# Fitting a minibinder to a Morganella transferase

A tryptophan on a loop, offering its broad ring to a partner, is the landmark of this site. Around it lie other nonpolar side chains, several arginines and a few acidic residues. The target is a 4'-phosphopantetheinyl transferase domain-containing protein from Morganella, and the design is a helical minibinder of 79 residues.

Target sequence: MPCTDRVTVWLADIPALCSDDKASAEVLAACGGAARNTPSFIAGRRLLAHAAGYEVLRTIHLSAQGKPCFPDPAQPRFSISHSRDYIALALTGGADIGLDIEVIRPRPRYLSLAARYFSVAEQSALHSAPDEETALQRFWHSWTAHEAVIKQRGETVWQIRPDDTDSSALDAQQLQLLALHTPECAVSLCCSVGLLCSPPQWICLLPE

Starting binder: SEKERLYIELIIIELLKSDDTSPQRVEQYYKQLKKEGISSKLIVEDIIYMLKNTDYGEEYEILKKILPLIIEQVAKDGD

This is the structural model for those sequences.
Amino acid sequence: MPCTDRVTVWLADIPALCSDDKASAEVLAACGGAARNTPSFIAGRRLLAHAAGYEVLRTIHLSAQGKPCFPDPAQPRFSISHSRDYIALALTGGADIGLDIEVIRPRPRYLSLAARYFSVAEQSALHSAPDEETALQRFWHSWTAHEAVIKQRGETVWQIRPDDTDSSALDAQQLQLLALHTPECAVSLCCSVGLLCSPPQWICLLPE
Amino acid sequence: SEKERLYIELIIIELLKSDDTSPQRVEQYYKQLKKEGISSKLIVEDIIYMLKNTDYGEEYEILKKILPLIIEQVAKDGD
């Protein structure tokens, strides 16, 4: 049973998690009729099995918003996200959480997205960037922050509000927003202010 | 418009990252786009644009499966 006072975050490489055919087959069998034979599904379920055990995989439901969850309130809360070759999982025995990962990469129309969906402070940070590489990094950092907030609320992308990431909005909801970024990926976690988060664990489940 | 294309792309990216790409989920996302007043023509055009600009891989295969489901929804709107 995961602790109620902390959240654990794992980061992993999807190709590495899918390279073990036997482990992949075991995960798909454990999922039963909900199984999908895609790299991102297999990687996510391997990660969940590592974190919470194989036996829970069959109990996963999709929320009304299409997000995987455990329906039993006695089971842990989790959030899972993938982008390109990377996947992240957050798990807690505490309250609801939201996690998002995005590979830092070129994004057509990112200034237009920011103008529509980001706060004034976030937009100012983009426009003050010394080069496009820094601007894209800041864009993806802000984007994953917004996604983490709406995921924590059980909402979807069309419900993004520019002020959702402001400290006053987070304080009003007793939430914190944690930046867990790597050089390659923007990673954001939204959770209750009382939860402790250790540095994310990079995981590699290679066969011997 | 550019704003409408951004909204279409945002919604489709969320679908691509989801564990649920069933016909029912695709229908839900299509109907959300229609609620925003976005034309069926623009939706199909932008998915085709995304398909042409996505490298072969998991996202490409999902887009390939989504497109005919969207076309089916567009045909239903003509009823």
């Amino acid at each position: 049973m995961p602790c109620t006072d902390r959240v654990t975050v794992w980061l992993a490489d999807i190709p590495a998690l899918c390279s073990d055919d036997k482990a992949s087959a075991e995960v798909l069998a454990a999922c039963g009729g909900a199984a999908r034979n895609t790299p991102s599904f297999i990687a996510g379920r391997r990660l969940l099995a590592h974190a919470a055990g194989y036996e829970v995989l069959r109990t996963i439901h999709l929320s009304a918003q299409g997000k995987p969850c455990f329906p039993d309130p006695a089971q842990p809360r989790f959030s899972i996200s993938h982008s390109r070759d990377y996947i992240a999982l957050a798990l807690t025995g505490g309250a609801d959480i939201g996690l998002d990962i995005e590979v830092i990469r070129p994004r057509p129309r990112y200034l237009s997205l920011a103008a529509r969906y980001f706060s004034v402070a976030e937009q100012s940070a983009l426009h003050s960037a010394p080069d496009e590489e820094t601007a894209l990094q800041r864009f993806w950092h802000s984007w994953t922050a917004h996604e983490a907030v709406i995921k924590q609320r059980g909402e979807t992308v069309w419900q993004i509000r520019p002020d959702d990431t402001d400290s006053s909005a987070l304080d009003a909801q007793q939430l914190q927003l944690l930046a867990l970024h790597t050089p390659e990926c923007a990673v954001s976690l939204c959770c209750s202010v009382g939860l402790l988060c250790s540095p994310p664990q990079w995981i590699c489940l290679l066969p011997e | 418009s550019e704003k409408e294309r951004l909204y279409i792309e945002l919604i489709i990216i969320e679908l691509l990252k989801s564990d649920d790409t069933s016909p029912q989920r695709v229908e839900q996302y299509y109907k959300q786009l229609k609620k925003e007043g976005i034309s069926s023509k623009l939706i199909v055009e932008d998915i085709i644009y995304m398909l042409k600009n996505t490298d072969y891989g998991e996202e490409y295969e999902i887009l390939k499966k989504i497109l005919p489901l969207i076309i089916e929804q567009v045909a239903k709107d003509g009823d």

Every structure and every effect on binding here comes from a computer prediction, and none has been measured. Each round changes the working design, meaning the best binder so far, and is compared with it.

## Helix 1, the following loop and helix 2

What happens with L6->I in the binder's first helix and D19->K in the loop after it? Predicted binding is about unchanged, so the starting design stays. L6 rests against the target's R109, S112 and L113, whereas I6 meets its S112 and R116. K19 gives up the aspartate's salt bridge to target R45 and backbone hydrogen bond to target R36. The binder also shifts, bringing its I13 against target R107 and W143, which may offset those losses.

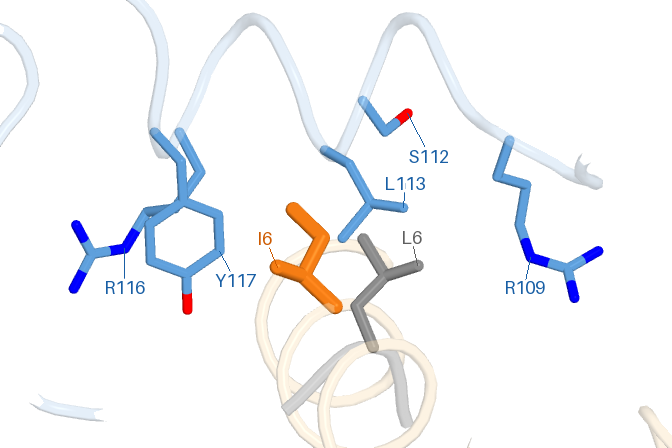
L6->I near target R109, S112, L113 and R116, with the old side chain gray, the new one orange and target residues blue. In every panel, a dashed line is a polar contact in that particular model; the text counts only contacts that most of the models share.

How about E2->V in helix 1 together with D19->N? This pair ranks worse. Binder E2 only grazes target R109 and S112, while D19 pairs with target R45, and both charges are now gone. The variant cannot be placed reliably on the target, so its contacts offer no explanation.

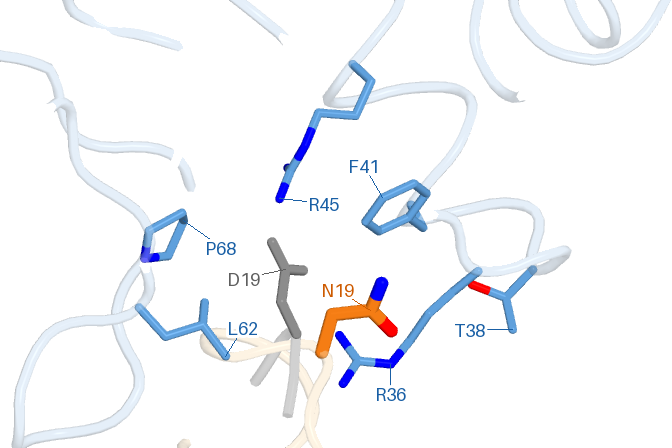
D19->N, laid onto the earlier design's pose, near target R36, F41 and R45.

What do L10->F in helix 1 and R25->Q in helix 2 do? Predicted affinity decreases. L10 nestles among the target's Y117, W143 and V157, and R25 hydrogen-bonds to the backbone of target A64. A phenyl ring might crowd that nonpolar patch, but with two changes and no dependable pose, this is conjecture.

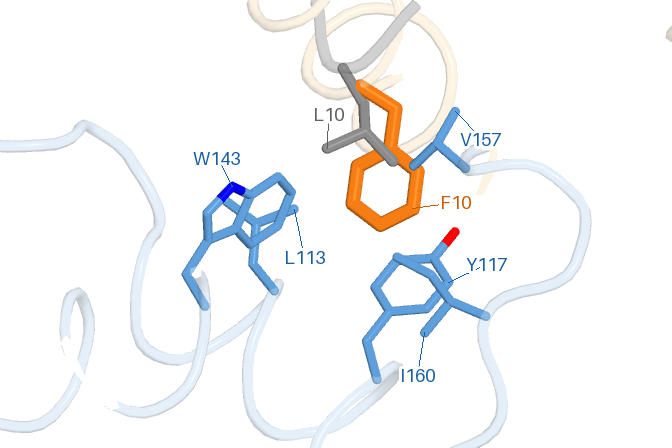
L10->F among target L113, Y117, W143 and V157.

And K17->Y alone, near the end of helix 1? Predicted binding is weaker. The lysine lies against target H82 and forms salt bridges with target D100 and E102. The variant's placement is uncertain, but tyrosine has no positive charge to offer those acids, which plausibly accounts for the loss.

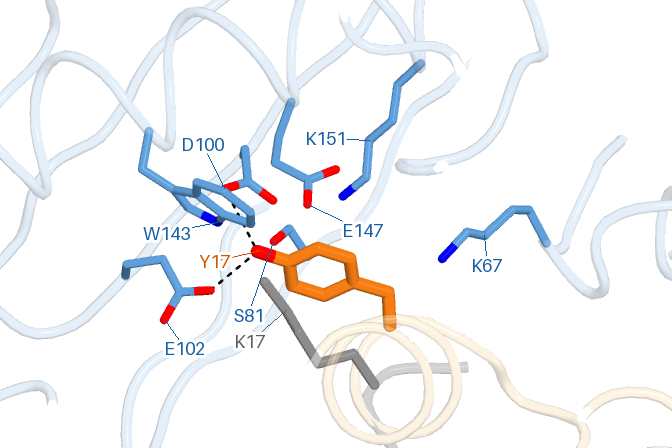
K17->Y near target D100, E102 and W143.

Where do K3->Q and E9->R, both in helix 1, leave the design? It scores far below the working design. Glutamine removes a positive charge near target R116, while arginine replaces a glutamate that bridges target R107 and R109. No trustworthy pose emerges. Repulsion among three arginines is the likelier culprit, though neither change is tested alone.

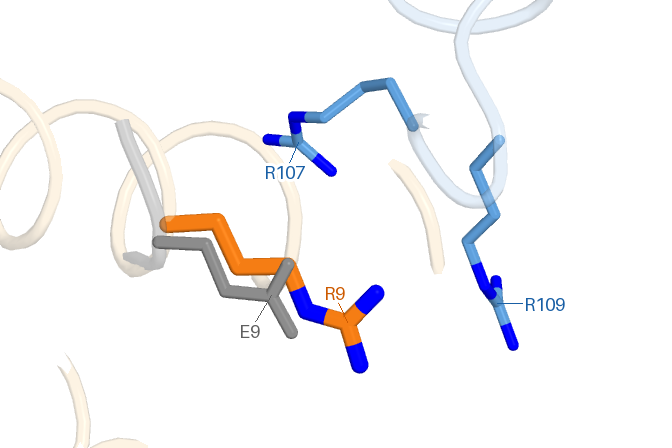
E9->R beside target R107 and R109.

What follows from I13->T, also in helix 1? Predicted binding is improved, and this becomes the working design. I13 only brushes target R107, T13 has no lasting partner, and binder E58 stops packing against target S40. Threonine is smaller and more polar, but the contacts do not explain the gain.

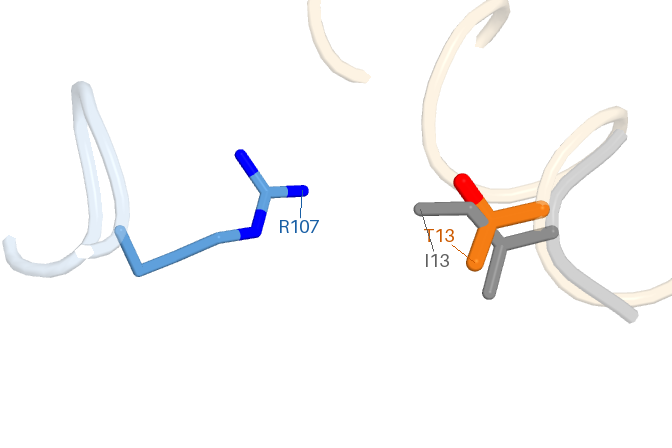
I13->T next to target R107.

How does the binder take I11->V in helix 1 with D19->E in the loop? Predicted affinity increases, and both changes are carried forward. V11 settles against target W158, which I11 hardly reached in the preceding design, and binder Y7 joins it there.

E19 keeps the salt bridge to target R45 and the backbone hydrogen bond to target R36, though not the salt bridge to R36. One carbon longer than aspartate, it also lies against the target's F41, L62 and P68. Both it and binder S18 hydrogen-bond to the backbone of target G66, while binder E36 loses a salt bridge to target R116. A closer fit at either changed position could underlie the gain.

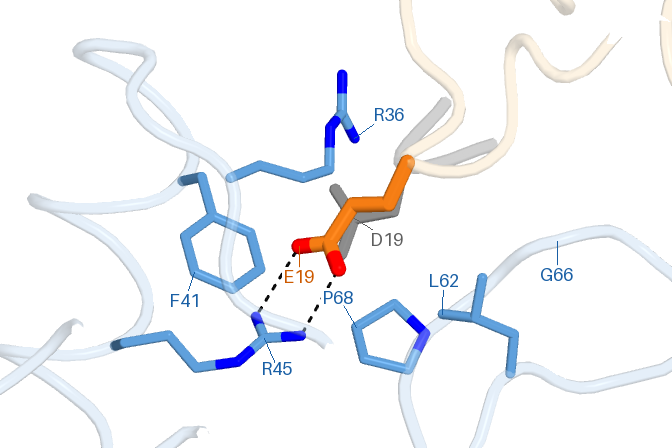
D19->E with target R36, F41, R45, L62, G66 and P68.

## The rim of the interface

What comes of Q28->K in helix 2 and D55->E in a later loop? The variant ranks about level, and neither change is kept. Neither original residue has a steady partner. K28 now skims target A64 and E55 forms a salt bridge with target R84, so an added charge pair need not bring a predicted benefit.

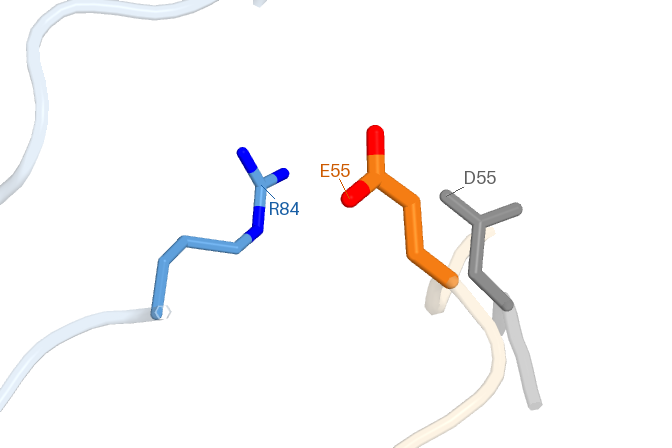
D55->E beside target R84.

What about K3->G in helix 1 with D46->N in helix 3? Predicted binding is essentially unchanged, and the working design stands. Glycine gives up most of the lysine's contact with target R116, and position 46 has no steady contact either way. Perhaps losing some packing and removing a like charge cancel out.

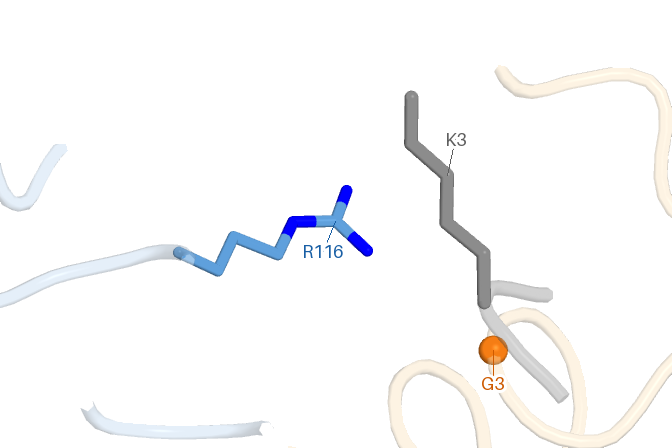
K3->G near target R116.

## The contact face of helix 1 and its loop

How do R5->E and E14->D, both in helix 1, fare? Predicted binding is stronger, and the pair enters the working design. R5 scarcely meets target R109, whereas E5 forms a salt bridge with it. The shorter D14 gains a salt bridge to target K67 while staying against target V157 and near the like charge of target E147. Binder K17 loses its bridge to target D100, and binder E19 its backbone bond to target G66. Better charge matching is a reasonable reading, though the credit cannot be divided.

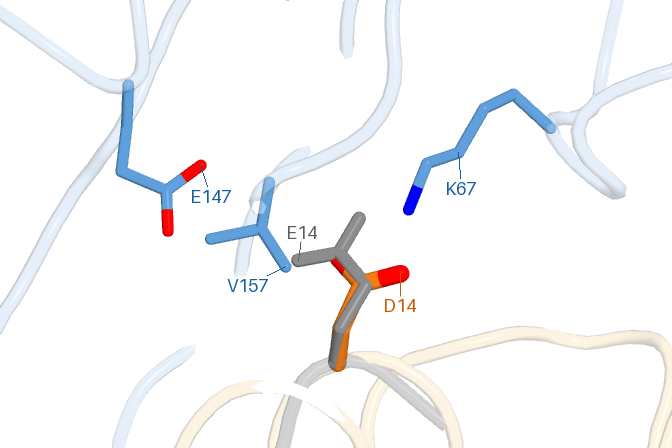
E14->D with target K67, E147 and V157.

What is the effect of E5->R combined with D20->K in the loop? Predicted binding is reduced. Position 5 trades its salt bridge with target R109 for a like-charge encounter. K20 still leans on target L62, as D20 does, but brings a positive charge close to target R36. Repulsion at either place may be responsible.

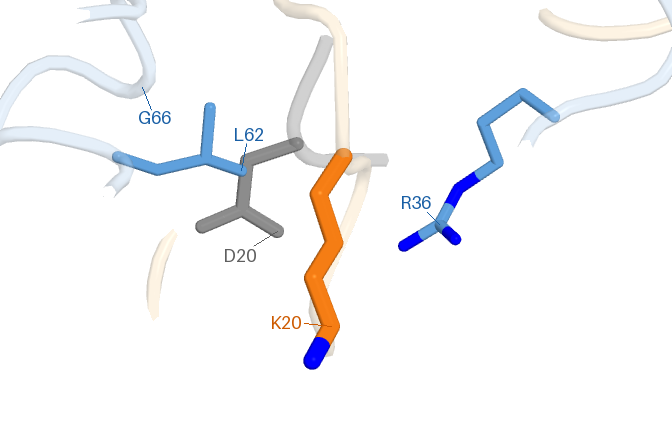
D20->K near target R36, L62 and G66.

Where does the design land with L6->F and V11->I in helix 1? It ranks far worse. F6 keeps the leucine's contacts with target R109 and L113 but loses target S112, while I11, like valine, rests on target W158. Earlier working designs carry I11, so suspicion falls on the bulky ring, although these modest contact differences do not explain so large a drop.

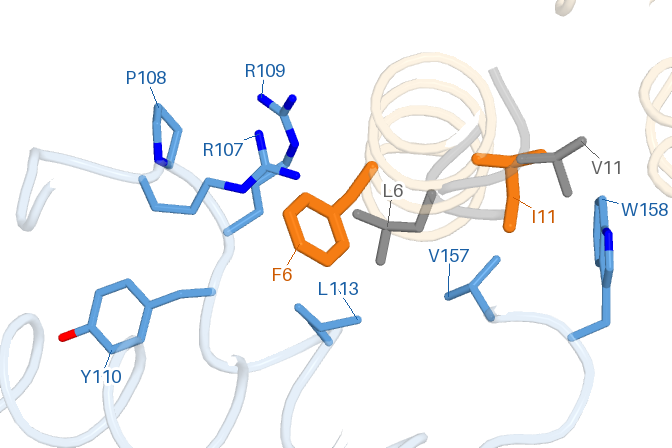
L6->F and V11->I with target R109, L113, V157 and W158.

## Helix 2 and the target loop around A64

What happens when E5->I in helix 1 accompanies R25->N in helix 2? Predicted affinity holds about steady, and the changes are not adopted. I5 loses the salt bridge to target R109. N25 only just reaches target A64, whereas arginine bonds to that backbone and lies along target Q65. Neither the bridge nor the bond appears essential.

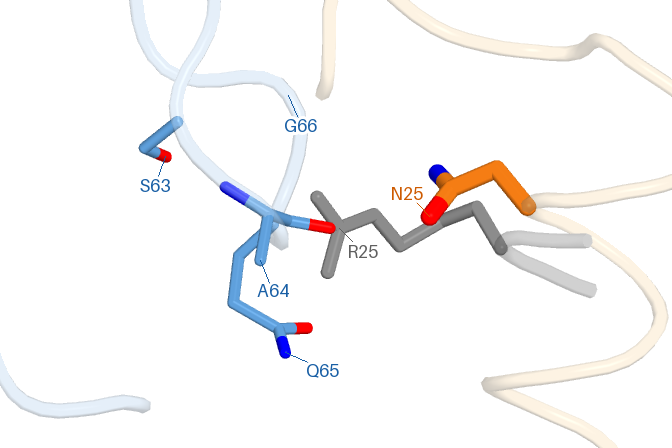
R25->N beside target S63, A64, Q65 and G66.

And R25->Q by itself? Predicted binding is about the same, so R25 stays. Glutamine preserves the hydrogen bond to target A64 but not the packing on target Q65. This tolerance points toward L10->F as the trouble in the third round, although the surrounding design has since changed.

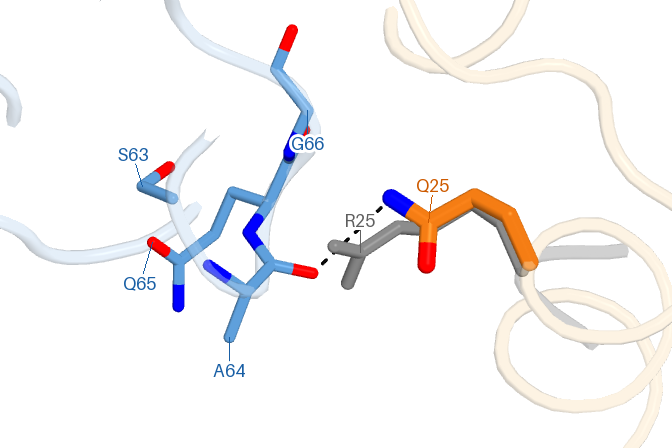
R25->Q beside target S63, A64, Q65 and G66.

## The two ends of helix 1

What does L6->P do near the start of the helix? The variant scores below the working design. Proline still touches target S112 and L113 but loses target R109, as does binder E2. Lacking a backbone amide hydrogen, proline may also disturb the helix that positions these side chains.

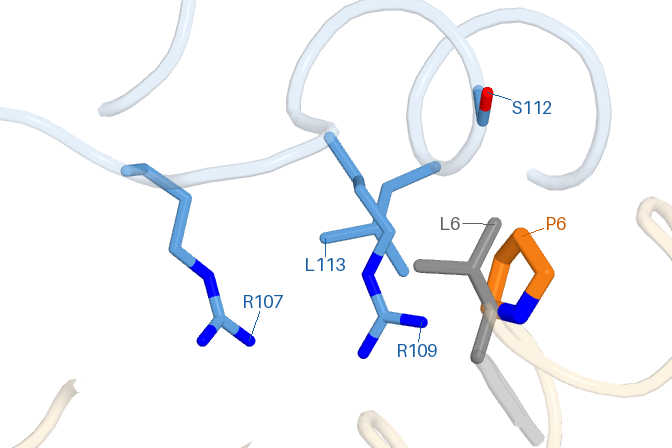
L6->P with target R107, R109, S112 and L113.

How do E19->M and D20->N play out in the loop? Predicted affinity decreases. Methionine leaves the glutamate's target partners, R36, F41, R45 and P68, for target I80 and H82. N20 stays on target L62 and adds a hydrogen bond to target R36, while binder R25 lets go of target A64 and Q65. Since the first round tolerates losing the R45 bridge, the wider rearrangement may matter more than charge alone.

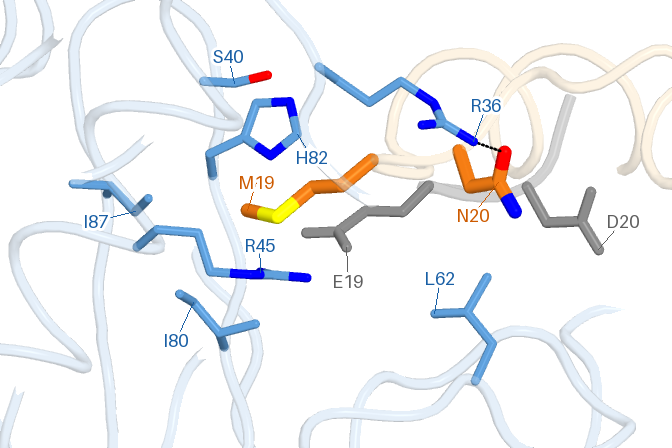
E19->M and D20->N with target R36, R45, L62, I80 and H82.

What about E2->Q, at the tip of helix 1? Predicted binding is weaker, and E2 is retained. The glutamate lies against target R109, whereas glutamine hydrogen-bonds to target S112 instead. The two are similar in size, which suggests that negative charge helps beside this arginine.

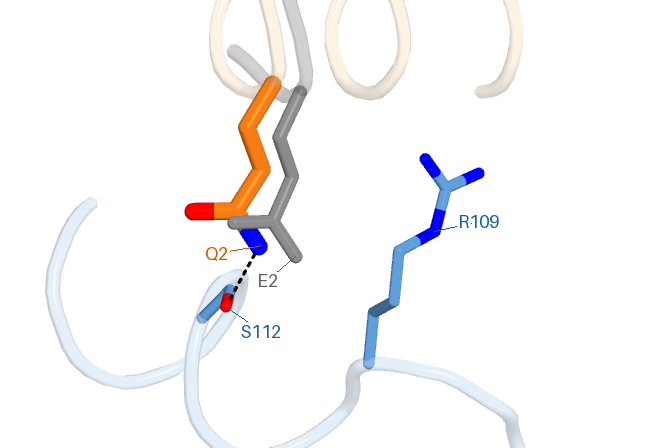
E2->Q near target R109 and S112.

## The interface as a whole

The best design carries R5->E, I11->V, I13->T, E14->D and D19->E. It ranks far better than the start, and its interface is predicted with confidence.

Final binder: SEKEELYIELVITDLLKSEDTSPQRVEQYYKQLKKEGISSKLIVEDIIYMLKNTDYGEEYEILKKILPLIIEQVAKDGD

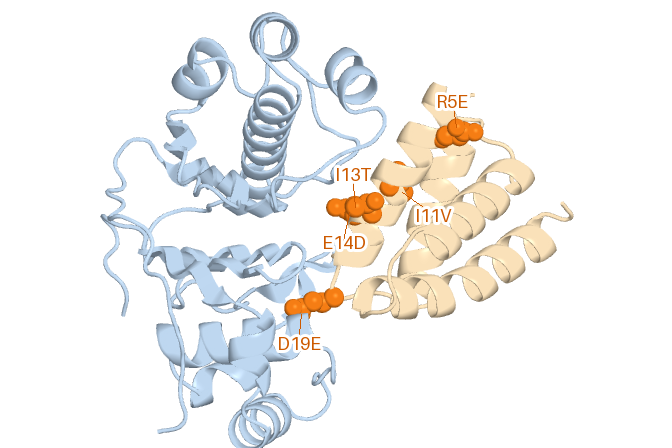
The whole final complex, with the target pale blue, the binder pale orange and the side chains that differ from the start as orange spheres.

So what does this target want? The predictions favor a helix that turns acids toward the target's R107 and R109, with glutamate at binder positions 2 and 9 and, less critically, 5. They favor aliphatic side chains of moderate size along the same helix: L6 against target L113, L10 among target Y117, W143 and V157, and V11 on target W158, where binder Y7, Y29 and Q32 also gather.

Farther along, they favor threonine over isoleucine at binder position 13, D14 facing target K67, and K17 facing target E102. In the loop, binder E19 suits its place by combining a salt bridge to target R45 with packing on target F41 and P68. Binder E58 holds target T38 and S40 but is never varied, while binder positions 3, 25, 28, 46 and 55 appear tolerant.

On the evidence of single changes, the predictions disfavor proline at binder position 6, tyrosine at 17 and glutamine at 2. With less certainty, because the changes come in pairs, they also argue against phenylalanine at 6 or 10, neutralizing 19 and 20 together, and positive charges at 5, 9 or 20, where the target's arginines lie close by.